# Fitting a minibinder to the surface of NudI

How does a small protein grip a surface that mixes acidic side chains, hydrophobic patches and an exposed strand edge? Each of these is costly to cover with the wrong partner, because polar groups give up their water and nonpolar ones need a close fit. This is the problem posed by the nucleoside triphosphatase NudI from Hyphomicrobiales.

Target sequence: MSEPVVTASALLVNESGQVLFGLRADWKKAWPGHWDAIGGRVEPDETPDDAMGREVHEEAGVMPTEFLWLDCVPERRPDVYGDALHHVYAVTAWTGGVPESVCDEHTEIGWFAPEELDALTNLADIDYVRLAGVATRQRQAVSGG

Starting minibinder, 65 residues: LERLRFDERPKPPPGHYLVVHMDWRPAENGNPDEYDVYYNKYATDPDDDTRTLLHVHPKRYARRR

Every structure here is computed, and every effect on binding is a judgment drawn from a predicted interface, with nothing measured. Each step mutates the working design, the best so far, and is compared with it.

## 1. H21F

Binder His21, on the first strand, only grazes target Thr65 and Glu66. What happens if it becomes phenylalanine?

Result: Predicted affinity falls steeply, and the binder can no longer be placed reliably. Such faint original contacts do not explain so large a loss.

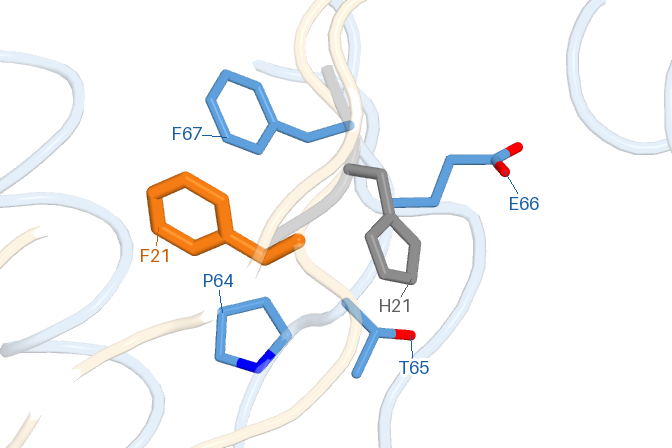
H21F laid onto the earlier pose, with the old side chain gray, the new one orange, and target residues including Thr65 and Glu66 blue. In every panel, a dashed line is a polar contact in that particular model; the discussion ignores those that don't recur across predictions.

## 2. M22F

Next door, binder Met22 lies against target Pro64, Thr65 and Phe67 and pairs its backbone with Thr65. Can phenylalanine do this job?

Result: Computed binding goes down, and the binding pose becomes uncertain. A rigid ring may not fit where methionine can bend.

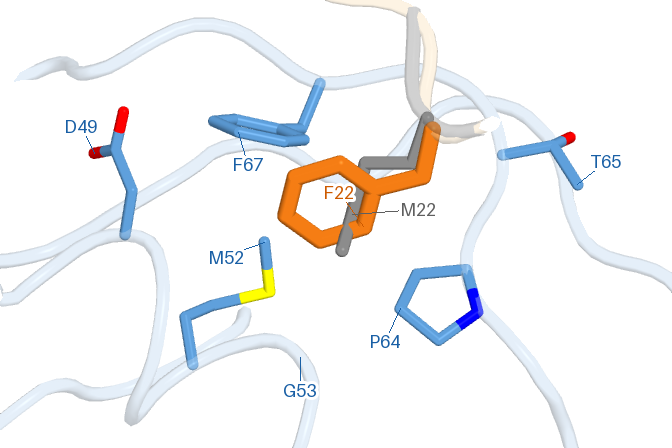
M22F beside target Pro64, Thr65 and Phe67.

## 3. R65H

The binder's terminal Arg65 forms salt bridges with target Glu43 and Glu58, but sits near the like charge of Arg54. How does histidine compare?

Result: Predicted affinity is about unchanged, so arginine stays. His65 finds no lasting partner; perhaps the lost attraction and the relieved repulsion offset each other.

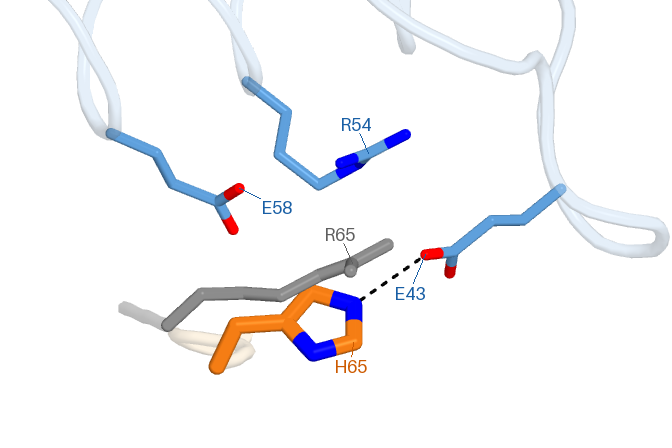
R65H with target Glu43, Arg54 and Glu58.

## 4. P10A + V20I

In the binder, loop residue Pro10 has no steady target contact, while first-strand Val20 meets target Phe67 through packing and backbone hydrogen bonding. What do alanine and isoleucine bring?

Result: The pair underperforms in silico. Ile20 keeps both interactions, but the binder shifts, breaking the links from its Lys59 to target Asp45 and its Arg65 to target Glu58. Either mutation could be responsible.

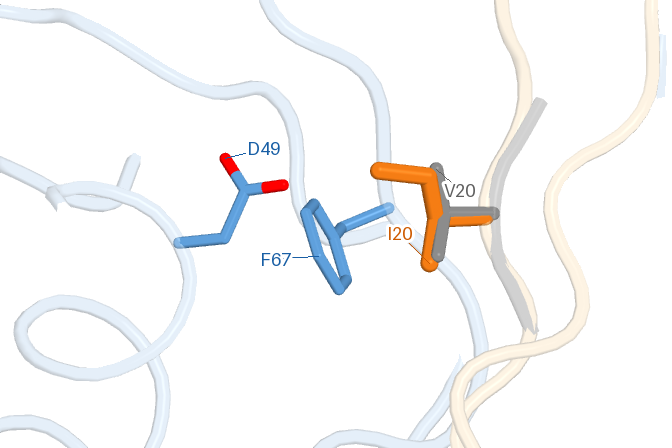
V20I with target Asp49 and Phe67.

## 5. R64H

Arg64, in the binder's tail, just brushes target Glu58. What does histidine do here?

Result: Computed binding holds roughly level, and the working design stands. His64 settles against target Arg54 while binder Arg65 lets go of target Glu58, apparently an even trade.

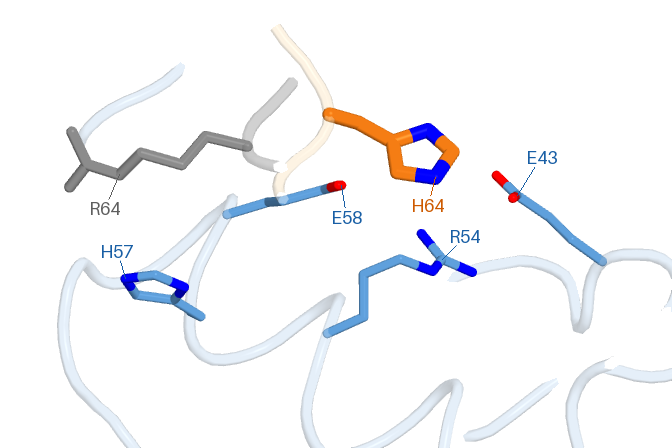
R64H near target Arg54 and Glu58.

## 6. L1F + L18Y

Binder Leu1 has no regular partner on the target, and first-strand Leu18 scarcely reaches target Leu68. What if both turn aromatic?

Result: Predicted affinity falls. Phe1 stays unengaged, and Tyr18 only skims target Phe67, Leu68 and Trp69. The pose moves, bringing binder Lys11 to target Asp71 and binder His21 to target Glu66, but these gains leave the decline unexplained.

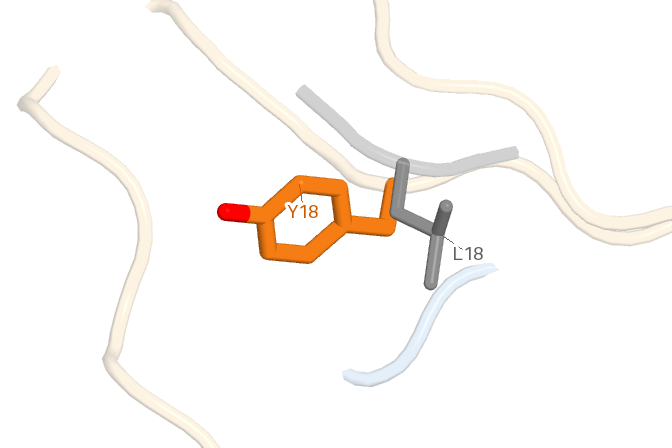
L18Y, with no target residue near enough to draw.

## 7. Y39N

On the binder's second strand, Tyr39 covers target Asp49, Asp50 and Phe67, hydrogen bonding to Asp50. How does the smaller asparagine fare?

Result: It outperforms tyrosine in silico, and Y39N joins the working design. Asn39 touches those residues only lightly, but binder His57 now hydrogen bonds to target Asp50, and binder Trp24 reaches the target's own His57. Removing a bulky ring beside two carboxylates may let the binder seat better, even though its Lys59 loses a salt bridge to Asp50.

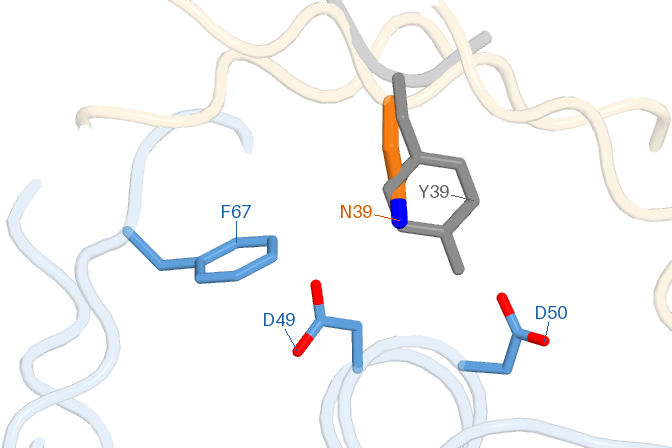
Y39N facing target Asp49, Asp50 and Phe67.

## 8. W24L

Binder Trp24, on the first strand, spans target Gly53, His57, Met63 and Pro64 and hydrogen bonds to the Pro64 backbone. What follows from putting leucine there?

Result: Computed binding goes down sharply, and no dependable pose emerges. Leucine is hydrophobic too, but the site probably needs the indole's breadth, its hydrogen-bond donor, or both.

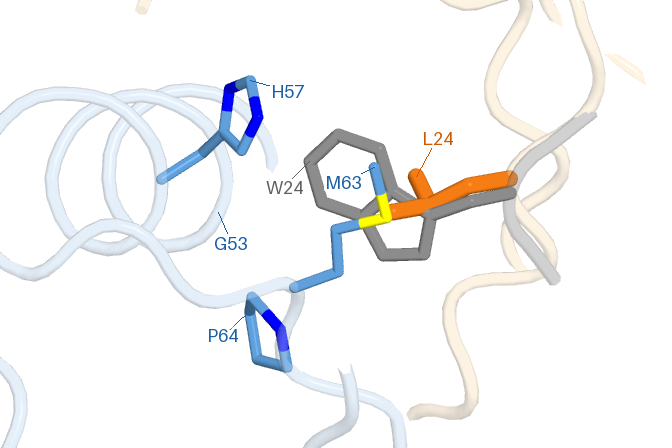
W24L laid onto the earlier pose, with target Gly53, His57, Met63 and Pro64.

## 9. F6P + K59Y

The binder's loop residue Phe6 now lacks a steady contact. Its third-strand Lys59 rests on target Glu46 and Asp50 and hydrogen bonds to the Asp45 backbone. What do proline and tyrosine change?

Result: Predicted affinity rises, and both mutations are carried forward. Pro6 grazes target Thr47, and Tyr59 lies on target Asp50. Binder Arg64 gains a salt bridge to target Glu46 and packing against Glu43 and Arg54. The better-engaged tail may explain the rise, though neither mutation can be credited alone.

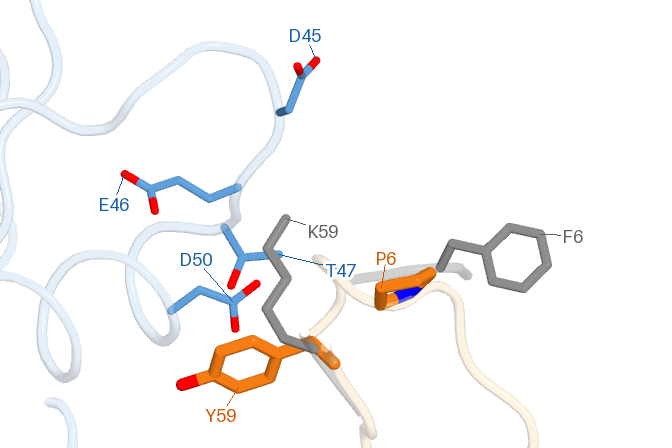
F6P + K59Y with target Asp45, Glu46, Thr47 and Asp50.

## 10. H57K

Binder His57, on the third strand, hydrogen bonds to target Asp50. What if lysine offers that acid a full positive charge?

Result: The variant underperforms heavily in silico. Lys57 does form the salt bridge and touches target Thr47, but the binder moves, and its Tyr17 and Val19 leave target Leu68. The new ion pair seems to come at the expense of packing along the first strand.

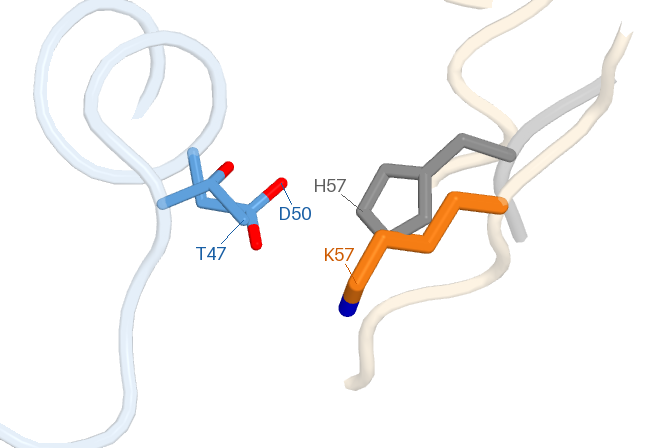
H57K beside target Thr47 and Asp50.

## 11. Y61R

Farther along that third strand, binder Tyr61 leans on target Arg54 and His57 and hydrogen bonds to the latter. Does arginine suit this spot?

Result: Predicted affinity falls a long way. Arg61 holds no steady contact, and binder Arg64 loses its salt bridge to target Glu46. Although the target is acidic overall, its Arg54 probably makes this patch unwelcoming to another positive charge.

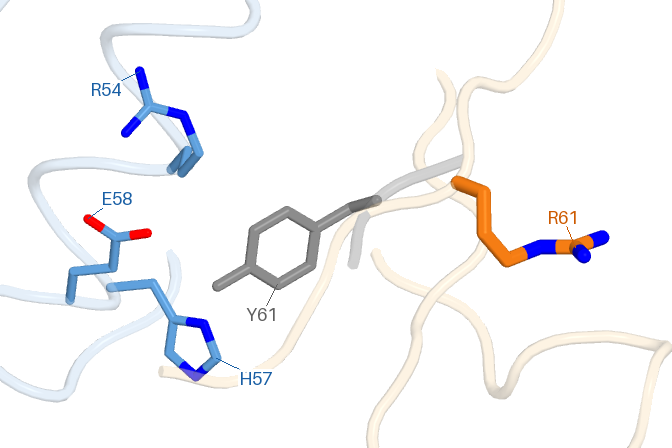
Y61R with target Arg54, His57 and Glu58.

## 12. T44Y

Thr44, on the binder's second strand, makes no lasting contact with the target. What comes of a tyrosine here?

Result: Computed binding goes up, and the working design takes on T44Y. Tyr44 reaches target Val142, while binder Tyr17 gains Gln138, Ala141 and Val142 on the same target helix. Widening the interface likely outweighs the packing that binder Val19 and Met22 give up.

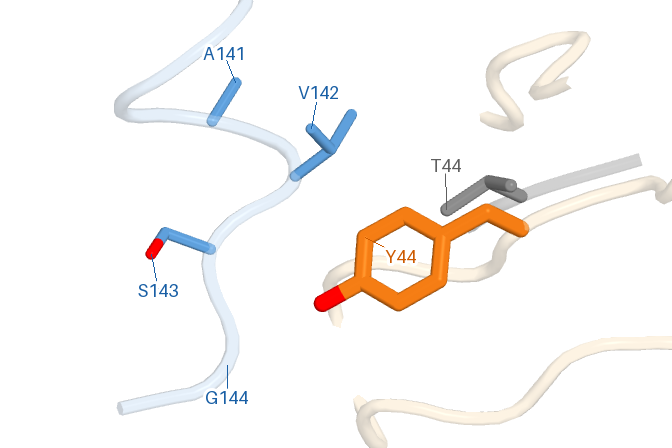
T44Y near target Ala141 and Val142.

## 13. R9Y

From a binder loop, Arg9 forms a salt bridge with target Asp49, lies against Trp69 and hydrogen bonds to Tyr89. How does tyrosine serve these partners?

Result: There is a large fall in predicted affinity. Tyr9 still touches Trp69 and hydrogen bonds to Asp49, but the salt bridge and the Tyr89 bond are gone, and binder Tyr17 loses some packing. Arginine's combination of charge and reach appears to matter.

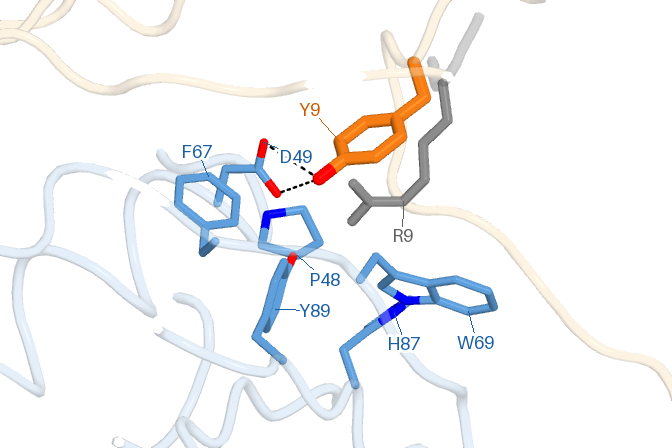
R9Y among target Asp49, Trp69 and Tyr89.

## 14. R9N + R64Y

Binder Arg9 has those same three partners. In the tail, Arg64 contacts target Glu43, Arg54 and Glu58 and forms a salt bridge with Glu46. What if both arginines become neutral?

Result: Computed binding goes down. Asn9 barely reaches target Asp49, and Tyr64 keeps only target Arg54. The lost salt bridges are a plausible cause, but the two mutations cannot be separated, and it is unclear why the drop is milder than with R9Y.

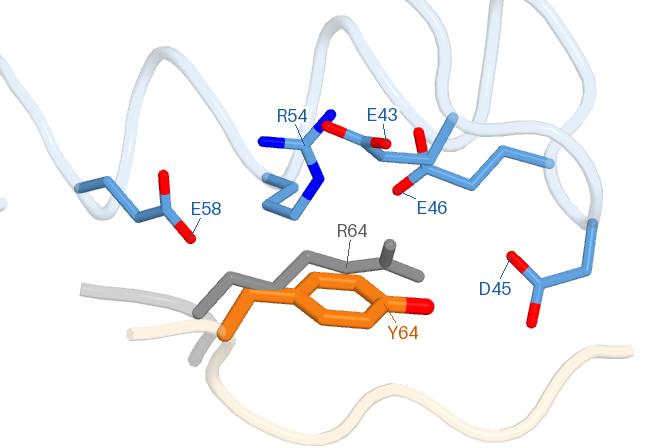
R64Y with target Glu43, Glu46, Arg54 and Glu58.

## 15. W24M

Binder Trp24 currently covers target Gly53, Met63 and Pro64, with its hydrogen bond to the Pro64 backbone. Can a flexible methionine mould itself to this surface?

Result: Methionine underperforms by a wide margin in silico. It retains only target Met63, which suggests that flexibility cannot replace a broad ring carrying a donor.

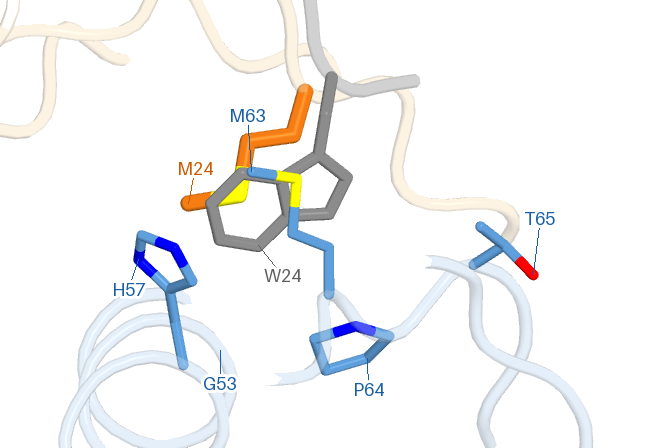
W24M facing target Gly53, Met63 and Pro64.

## 16. W24R

Arginine has both a flat end group and hydrogen-bond donors. How does it do in place of binder Trp24, against the same target residues?

Result: Predicted affinity again falls sharply. Arg24 touches only target Met63 and makes no bond to Pro64, while the binder's third strand also loses contacts. Together with leucine and methionine, this points to a need for the indole's particular shape and donor placement.

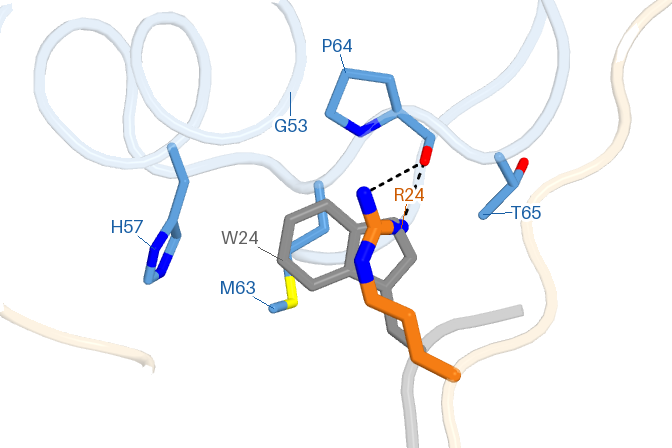
W24R facing target Gly53, Met63 and Pro64.

## 17. P6Y + V20W

Binder Pro6 lightly touches target Thr47, and binder Val20 pairs with and rests on target Phe67. What do large aromatic rings do at these positions?

Result: Computed binding goes down steeply. Tyr6 skims target Trp69 and His87. Trp20 keeps the backbone pairing, spreads onto target Leu68 and Trp69 and hydrogen bonds to Asp49. Yet the pose changes, and binder Tyr17 leaves target Gln138 and Ala141. Bulk at either position may be levering the binder out of place.

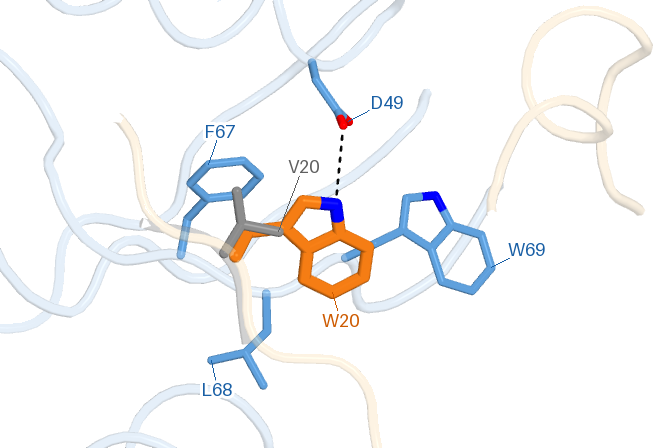
V20W with target Asp49, Phe67, Leu68 and Trp69.

## 18. M22T + R51K

Binder Met22 pairs with the backbone of target Thr65 and touches Phe67, while third-strand Arg51 forms a salt bridge with target Glu66. How do the shorter threonine and lysine compare?

Result: Predicted affinity hardly moves, and neither mutation is kept. Thr22 preserves the backbone bond and rests on Thr65, whereas Lys51 loses the salt bridge. New packing by binder Val19 and Asn39 may compensate.

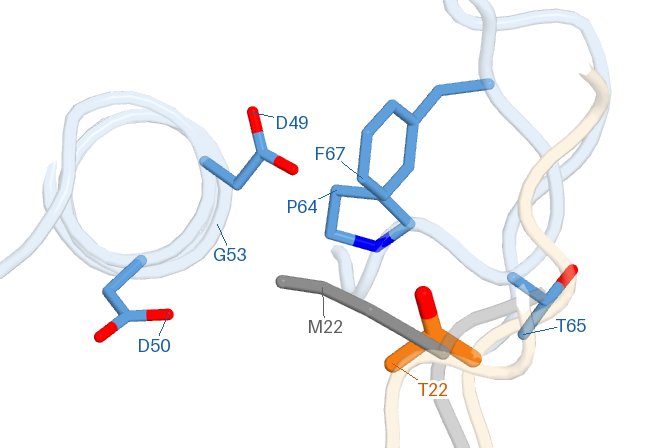
M22T near target Pro64, Thr65 and Phe67.

## 19. L18F

Leu18, on the binder's first strand, makes only glancing contact with target Phe67 and Leu68. What does phenylalanine make of that position?

Result: Computed binding stays about the same, and leucine remains. Phe18 is just as marginal a contact, probably because this side chain points away from the interface.

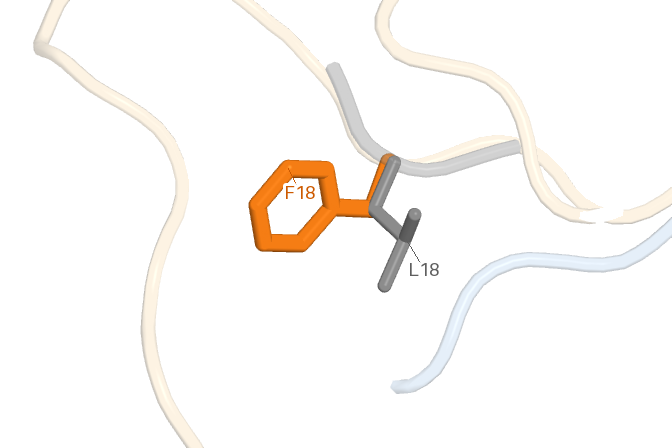
L18F, with no target residue within drawing range.

## What does this target want from a binder?

The best design overall is the working design from step 12, carrying F6P + Y39N + T44Y + K59Y. It far outperforms the start in silico, and its interface is predicted with confidence.

Final sequence: LERLRPDERPKPPPGHYLVVHMDWRPAENGNPDEYDVYNNKYAYDPDDDTRTLLHVHPYRYARRR

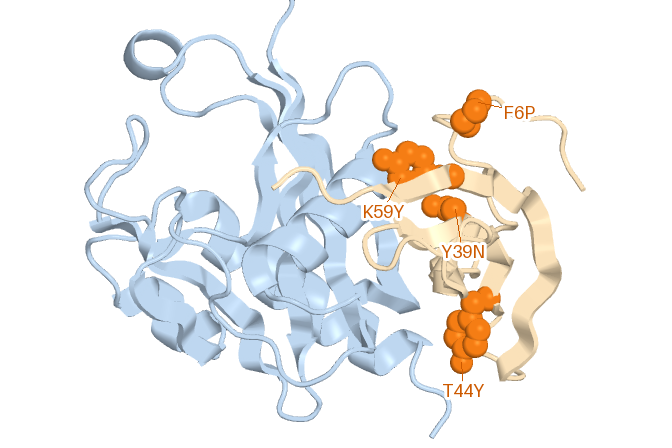
The whole final complex, with the target pale blue, the binder pale orange and the side chains that differ from the start as orange spheres.

The predictions favor a binder whose first strand pairs with the target's strand edge, joining the backbones of binder Val20 and Met22 to target Phe67 and Thr65. Modest side chains suit these two positions, since variants with an aromatic ring at either lose ground. Beside them, the predictions strongly prefer His21 to phenylalanine, and Trp24 to every replacement tried.

Around this core, the favored chemistry is local. Binder Arg9 supplies a long, positive side chain for target Asp49, Trp69 and Tyr89. Binder Asn39 and His57 offer compact polar groups to target Asp49 and Asp50. Tyrosines provide packing: binder Tyr61 against target Arg54 and His57, and binder Tyr17 and Tyr44 against the helix bearing target Val142. Pro6 and Tyr59 are supported only as a pair. The tail arginines meet target glutamates, although Arg64 and Arg65 each tolerate histidine in the starting design.

The predictions argue against shrinking binder position 24, removing the arginine at 9, restoring a bulky ring at 39, or adding positive charge at 57 or 61 merely because the target is acidic. They favor a new contact when the binder can make it without being pulled out of its pose.